# Shaping a nanobody against a DUF2255 family protein

A tryptophan, its broad ring carried on a loop, was the landmark of our site on the target, a DUF2255 family protein from a Chloroflexota bacterium. The structures and binding effects we will walk through were all computed, not measured, and could be mistaken.

The target sequence: MKAFPPADLARLRREGEVRIEPAAQDRERPAKPIIWVVTDDSGVFVRSYLGARGKWYQRLRKDPRATLHVGRQRIPVRARAVSGGALNKRVDDAYLHKYGKRSPDSTAAMLKPNVRRTTLRLVPA

The starting nanobody: QVQLVETGGGSVQAGDSLTLSCAASERLDEFVSLGWYRQVPGKEREPVAALFVVLGKTNYADSVEGRFTISRDNAKNTMYLRMSSLKPEDTAVYYCAATRSLIRPDRYDYWGQGTQVTVSS

Here is the predicted structure of the unmutated complex.
């Protein structure tokens, strides 16, 4: 599995909010919604706050290519659906660690079953 | 381009009930937080009620807790503030508000124009 450059990984670990841009979009209404990103030793993960109805999530389920916008930096990625209780628990802990104190209600929302089921691993494109 | 429009304001007597409505131009379940604020002339806008959408968690100002209820109807894209046991000090312009911010769900980005509620003794 390809690894993110260390500088990119460090920035993703630090940044509170990033934007995700699915590869195929209507240019009249480009979507770069704000999302959260978490990291641990095994990778980089995201979840759709709106669960399966999140439009950016639905697009990535059909076409996994996207660009992460971290400030002015662009990081090409591909999304992969992941599953497994142990992995989801580690991702839960990563959300609690990164966001739990400053945004407790939004963090709790990210841990709900319908949101947890949308966990995607991001890998370098 | 999000538009919020309040209706249902008016003049009532102390002890009466009144329900405010806020129609949104987009689906309410796409926001992180929804809220109601009020403003008395010469004072700053103050929070009244908030609803964190995904959790269904509500918060109320101490002065209205037990008397006011925030709610929503996703099918109608409308949120509500049911106000009961109204007091003259509830007289204010009431605003609905919404945000998509996960980090700061108590910072509202979209606001309505306001509706007047006047409570006579």
């Amino acid at each position: 599995m390809k690894a993110f450059p260390p500088a990119d990984l460090a920035r993703l670990r630090r940044e509170g909010e990033v934007r995700i841009e699915p590869a195929a979009q209507d240019r009249e209404r480009p979507a770069k919604p704000i999302i959260w990103v978490v990291t641990d030793d095994s990778g980089v993960f995201v979840r759709s706050y709106l669960g399966a109805r999140g439009k950016w999530y639905q697009r990535l389920r059909k076409d996994p290519r996207a660009t992460l916008h971290v400030g002015r930096q662009r990081i090409p990625v591909r999304a992969r659906a992941v599953s497994g209780g142990a992995l989801n628990k580690r991702v839960d802990d990563a959300y609690l660690h990164k966001y739990g104190k400053r945004s407790p209600d939004s963090t709790a929302a990210m841990l709900k079953p319908n949101v947890r089921r949308t966990t995607l691993r991001l890998v370098p494109a | 381009q999000v538009q919020l429009v309040e209706t249902g304001g008016g003049s009532v007597q102390a002890g009466d009930s009144l329900t405010l409505s806020c129609a949104a131009s987009e689906r309410l379940d796409e926001f992180v937080s929804l809220g109601w604020y009020r403003q008395v002339p010469g004072k700053e806008r103050e929070p009244v009620a908030a609803l964190f959408v995904v959790l269904g968690k509500t918060n109320y100002a101490d002065s209205v807790e037990g008397r006011f209820t925030i709610s929503r109807d996703n099918a109608k894209n409308t949120m509500y503030l049911r106000m009961s046991s109204l007091k003259p000090e509830d007289t204010a312009v009431y605003y609905c508000a919404a945000t998509r911010s996960l980090i700061r769900p108590d910072r509202y980005d979209y606001w309505g124009q306001g509706t007047q509620v006047t409570v006579s003794s």

Numbering ran sequentially along each chain, without an antibody scheme. The binder's CDR3 lay against the target's Trp36, CDR2 against the helix bearing Asp105, and CDR1 beside Arg53. Each variant was built on, and compared with, the best design so far, which we call the template.

## E30D/L102I

The binder's Glu30 only grazed the target near Arg53. Its Leu102 rested against Trp36, Tyr49 and Ser106, with a backbone hydrogen bond to that serine. Within the binder, E30D/L102I decreased predicted affinity, so we kept the starting design. Asp30 formed a salt bridge with Arg53, and Ile102 traded Ser106 packing for Met110. These contacts did not explain the decline.

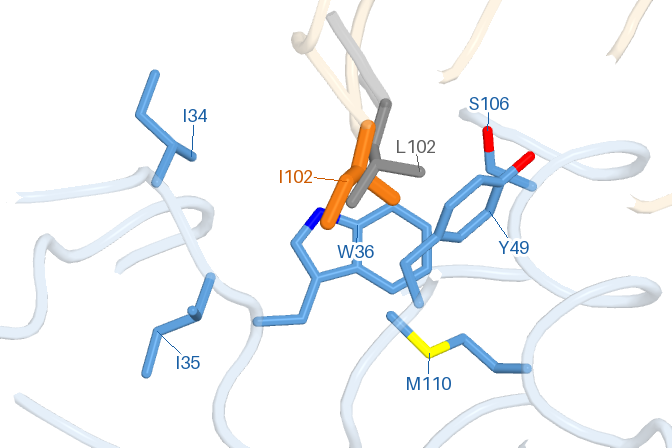
L102I near the target's Trp36, Tyr49 and Ser106, with the old side chain gray, the new one orange and target residues blue. Each close-up shows one of several predicted models, with close polar atoms joined by dashes; the text counts only contacts that most of the models share.

## L102I/I103M

Next, the same mutation of Leu102 was paired with one at the binder's Ile103, which touched the target's Glu17, Tyr99 and Arg102. The L102I/I103M variant was predicted to bind more strongly and became the template. Met103 also reached Gly16 and Trp36, and both positions kept their backbone hydrogen bonds. Methionine's flexible reach may have helped, though neither mutation was tested alone.

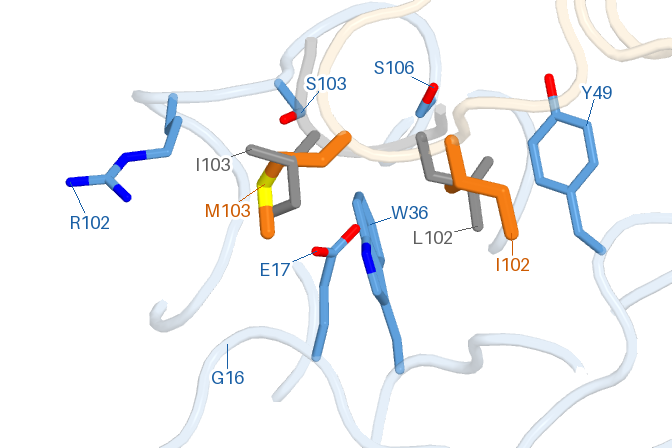
L102I/I103M with the target's Gly16, Glu17, Trp36, Tyr49 and Arg102.

## V54A

In the binder's CDR2, Val54 leaned on the target's Tyr49 and Ala109. Grafting V54A onto the template greatly improved its modelled grip, and we carried it forward. Ala54 gave up that packing but made a backbone hydrogen bond to Lys112, while the binder's Glu30 gained a salt bridge with Arg53. The smaller side chain probably let the loop settle better.

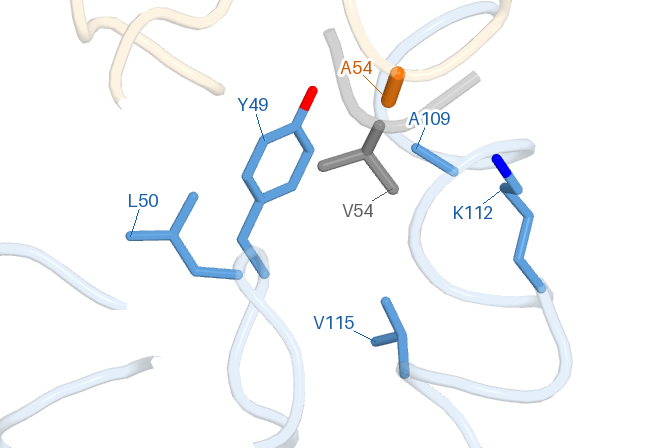
V54A among the target's Tyr49, Ala109 and Lys112.

## L55I

Next door, the binder's Leu55 lay against the target's Asp105. The L55I change sharply decreased computed affinity. Ile55 kept that contact and added Lys112, but the binder's Met103 lost the target's Arg102. Perhaps branching so near the backbone shifted how the nanobody sat.

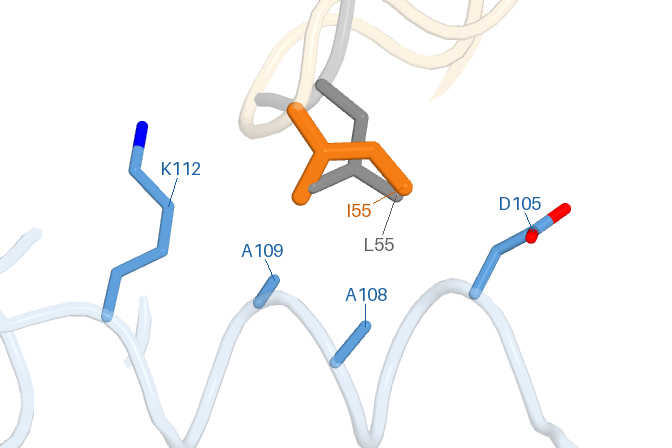
L55I beside the target's Asp105, Ala108, Ala109 and Lys112.

## I102L/M103P

In the template, the binder's Ile102 now touched the target's Trp36, Tyr49 and Met110, while Met103 spanned Gly16, Glu17, Trp36, Tyr99 and Arg102. The I102L/M103P variant was expected to bind far more weakly. No reliable bound arrangement emerged. Leucine had been accommodated earlier, so suspicion fell on proline, which stiffens the backbone and lacks an amide hydrogen.

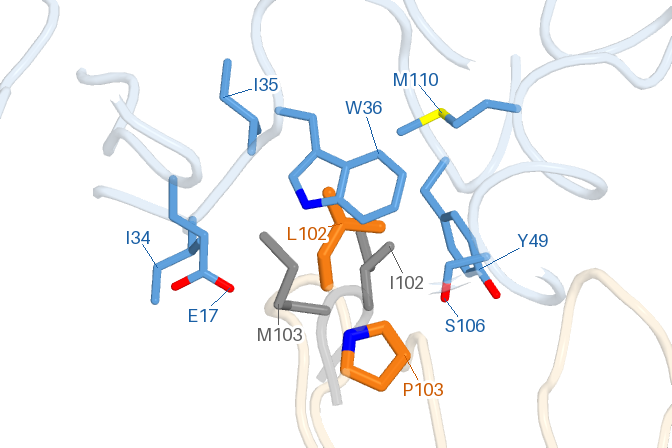
I102L/M103P with the target's Glu17, Trp36, Tyr49 and Ser106.

## I102W

What about a large ring in place of the binder's Ile102, against the target's Trp36, Tyr49 and Met110? Grafting I102W onto the template greatly loosened its predicted grip. Trp102 retained those partners and added Ile35, but the binder's Met103 lost Gly16 and its Lys57 stopped packing against Asp105. The extra bulk probably displaced other parts of the interface.

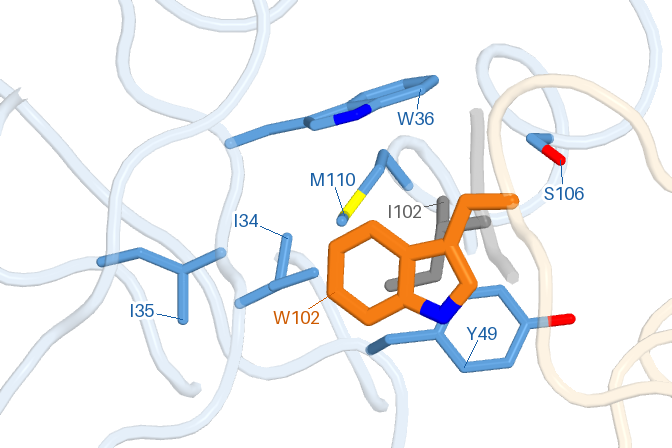
I102W near the target's Ile35, Trp36, Tyr49 and Met110.

## A54G

The binder's Ala54 held the target's Lys112 through a backbone hydrogen bond. Removing its methyl group with A54G decreased predicted affinity by a wide margin. Gly54 scarcely met the target, and both that bond and the binder's Glu30 bridge to Arg53 disappeared. Glycine may have left the loop too flexible.

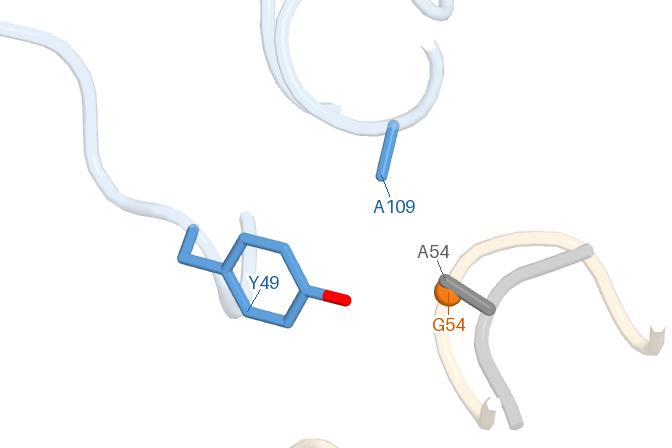
A54G beside the target's Tyr49 and Ala109.

## L55M/P105L

The binder's Leu55 contacted the target's Asp105, whereas its Pro105, in CDR3, just brushed Ser106. The L55M/P105L variant was predicted to show much weaker binding than the template. Its placement was too uncertain to read contacts from. Losing proline's rigidity or leucine's shape could have been responsible.

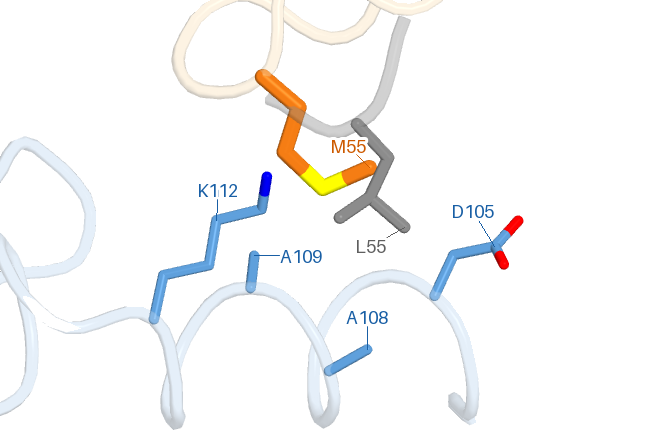
L55M with the target's Asp105, Ala108, Ala109 and Lys112.

## I102F

Here phenylalanine replaced the binder's Ile102, the partner of the target's Trp36, Tyr49 and Met110. Grafting on I102F loosened the template's computed grip. Phe102 exchanged Met110 for Ile34, and the neighbouring Met103 lost the target's Trp36. As with tryptophan, a ring seemed to fit at its neighbour's expense.

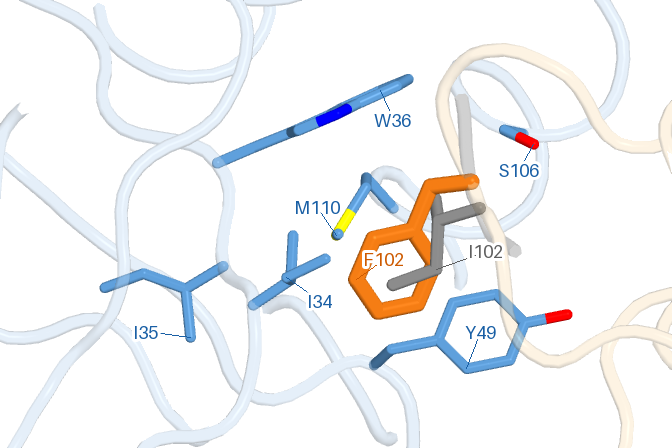
I102F among the target's Ile34, Trp36, Tyr49 and Met110.

## F52Y

The binder's Phe52 sat against the target's helix at Asp105 and Ser106. Within the binder, F52Y substantially decreased predicted affinity. Tyr52 touched only Asp105, and its added hydroxyl found no hydrogen bond with the target. That polar group may have been awkward to bury.

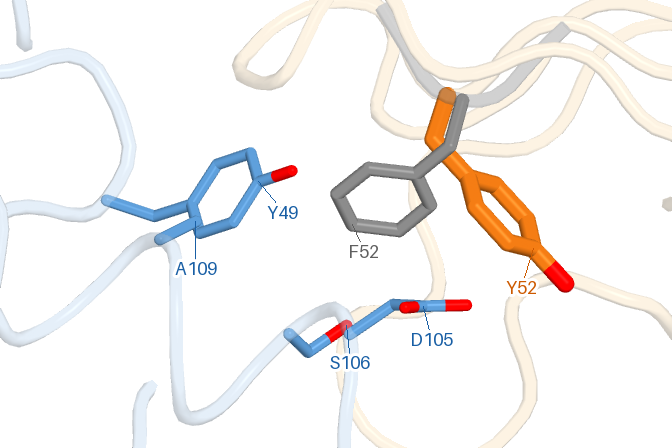
F52Y near the target's Asp105, Ser106 and Ala109.

## E30D/F52I

The binder's Glu30 formed a salt bridge with the target's Arg53, and Phe52 packed against Asp105 and Ser106. The E30D/F52I variant was expected to bind more strongly and became the new template. Asp30 kept the bridge, although the binder's Asp29 lost its own, and Ile52 touched only Asp105. The binder's Arg27, Ala54 and Leu55 gained packing with Arg53, Tyr49 and Ala109, respectively. Smaller side chains may have allowed a closer approach, but we could not apportion the credit.

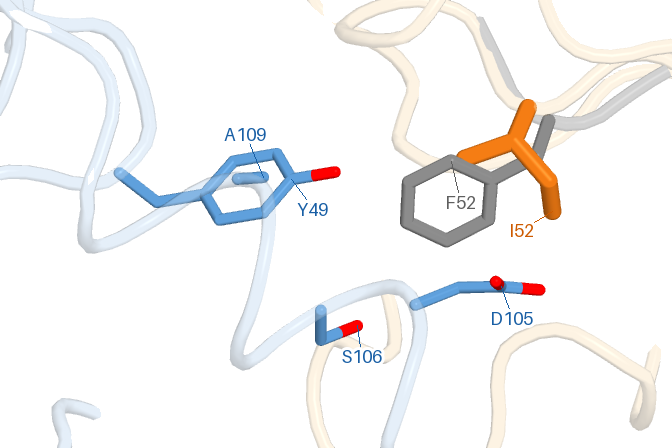
F52I beside the target's Tyr49, Asp105, Ser106 and Ala109.

## R27F/I102E

The binder's Arg27 lay against the target's Arg53 despite their like charges, while Ile102 met Trp36, Tyr49 and Met110. Grafting R27F/I102E onto the template severely loosened its predicted grip, leaving no trustworthy model of the complex. Burying a carboxylate among those hydrophobic groups was the likelier problem, although R27F could have contributed.

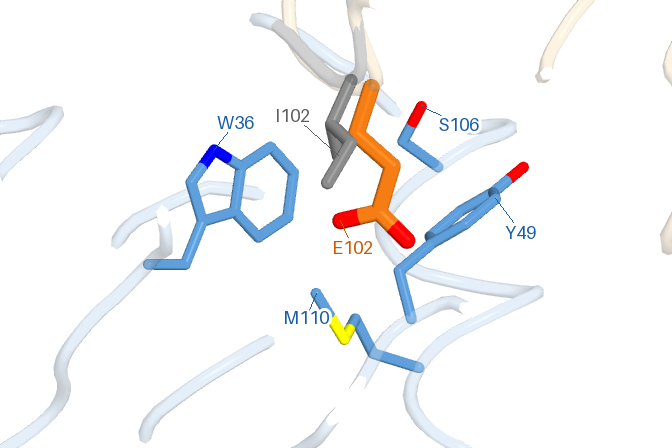
I102E laid onto the template's pose, with the target's Trp36, Tyr49, Ser106 and Met110.

## M103W

The binder's Met103 touched the target's Gly16, Glu17, Trp36, Tyr99 and Arg102, and its backbone hydrogen-bonded to Ser103. The M103W change decreased computed affinity. Trp103 preserved all of these interactions, so the contacts offered no explanation. A rigid ring may simply have fitted less comfortably than a pliable chain.

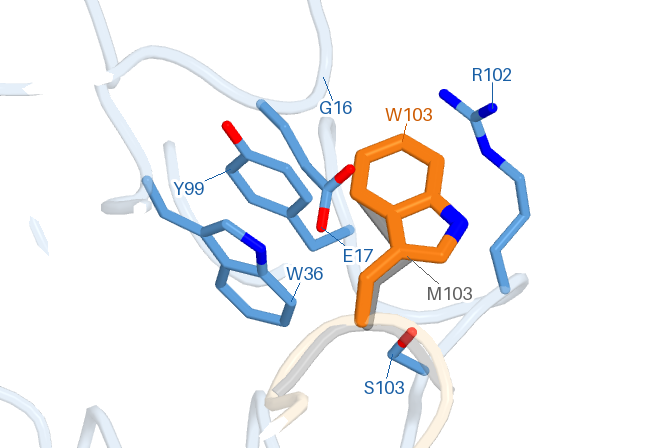
M103W surrounded by the target's Gly16, Glu17, Trp36, Tyr99 and Arg102.

## D30P

Back in CDR1, the binder's Asp30 paired with the charge of the target's Arg53. The D30P variant was predicted to bind much more weakly. Pro30 merely skimmed Leu50. The binder's Asp29 took over the salt bridge but lost its backbone hydrogen bond to Arg53, and Arg27 lost its packing there. Proline probably distorted the loop.

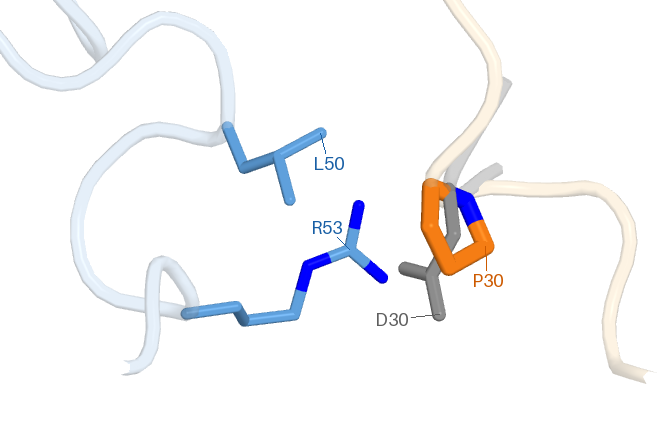
D30P near the target's Leu50 and Arg53.

## L55Q

By now the binder's Leu55 covered the target's Asp105, Ala108 and Ala109. Grafting L55Q onto the template greatly loosened its modelled grip. Gln55 retained only Asp105, and the binder's Ala54 lost Tyr49. A polar amide was presumably a poor match for the alanines' methyl groups.

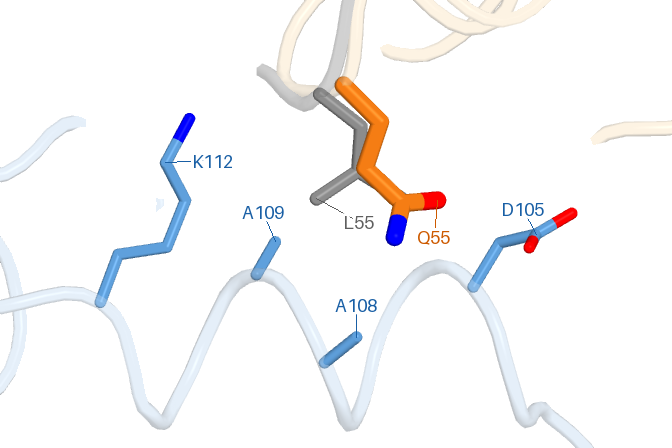
L55Q with the target's Asp105, Ala108 and Ala109.

## D30N

This mutation removed the charge from the binder's Asp30, the salt-bridge partner of the target's Arg53. The D30N change left predicted affinity about the same, and the template stayed. Asn30 hydrogen-bonded to Arg53 while the binder's Asp29 resumed its salt bridge. The charge at position 30 therefore seemed dispensable when a polar contact remained and a neighbour could compensate.

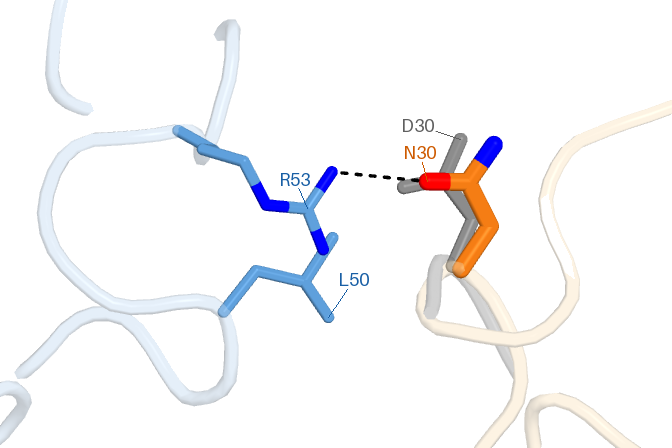
D30N beside the target's Leu50 and Arg53.

## What this target wants from a binder

The best design carried E30D/F52I/V54A/L102I/I103M. It had a confidently modelled interface and was predicted to bind far better than the starting nanobody.

Its sequence: QVQLVETGGGSVQAGDSLTLSCAASERLDDFVSLGWYRQVPGKEREPVAALIVALGKTNYADSVEGRFTISRDNAKNTMYLRMSSLKPEDTAVYYCAATRSIMRPDRYDYWGQGTQVTVSS

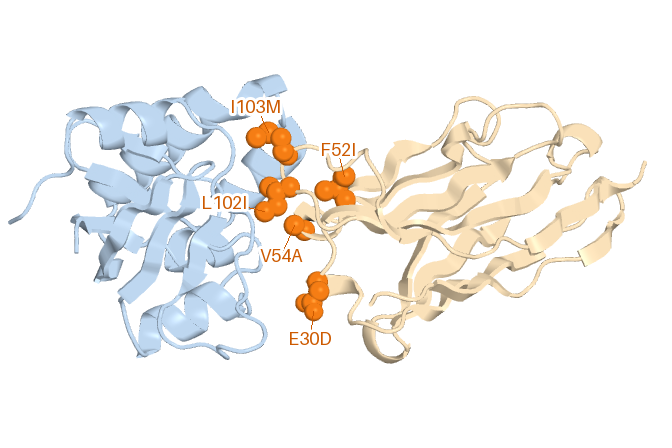
The final complex, with the target pale blue, the binder pale orange and side chains that differ from the start as orange spheres.

So what did the predictions favor? In CDR3, they favored isoleucine at binder position 102, against the target's Trp36, Tyr49 and Met110, and flexible methionine at 103, reaching Gly16, Glu17, Tyr99 and Arg102. The backbones of these binder residues hydrogen-bonded to Ser106 and Ser103.

In CDR2, they favored alanine at 54, with its backbone bond to the target's Lys112, and leucine at 55, along the helix. Isoleucine at 52 and lysine at 57 met the target's Asp105, though the isoleucine's benefit was never isolated. In CDR1, the target's Arg53 was best served by polar partners, with aspartate at binder position 29 and aspartate or asparagine at 30.

The predictions argued against aromatic rings at binder positions 102 and 103, tyrosine at 52, valine or glycine at 54, isoleucine or glutamine at 55, and proline at 30. Glutamate at 102 and proline at 103 were suspect too, though tested only in pairs. Overall, they favored moderately sized hydrophobic side chains that left their neighbours room to fit.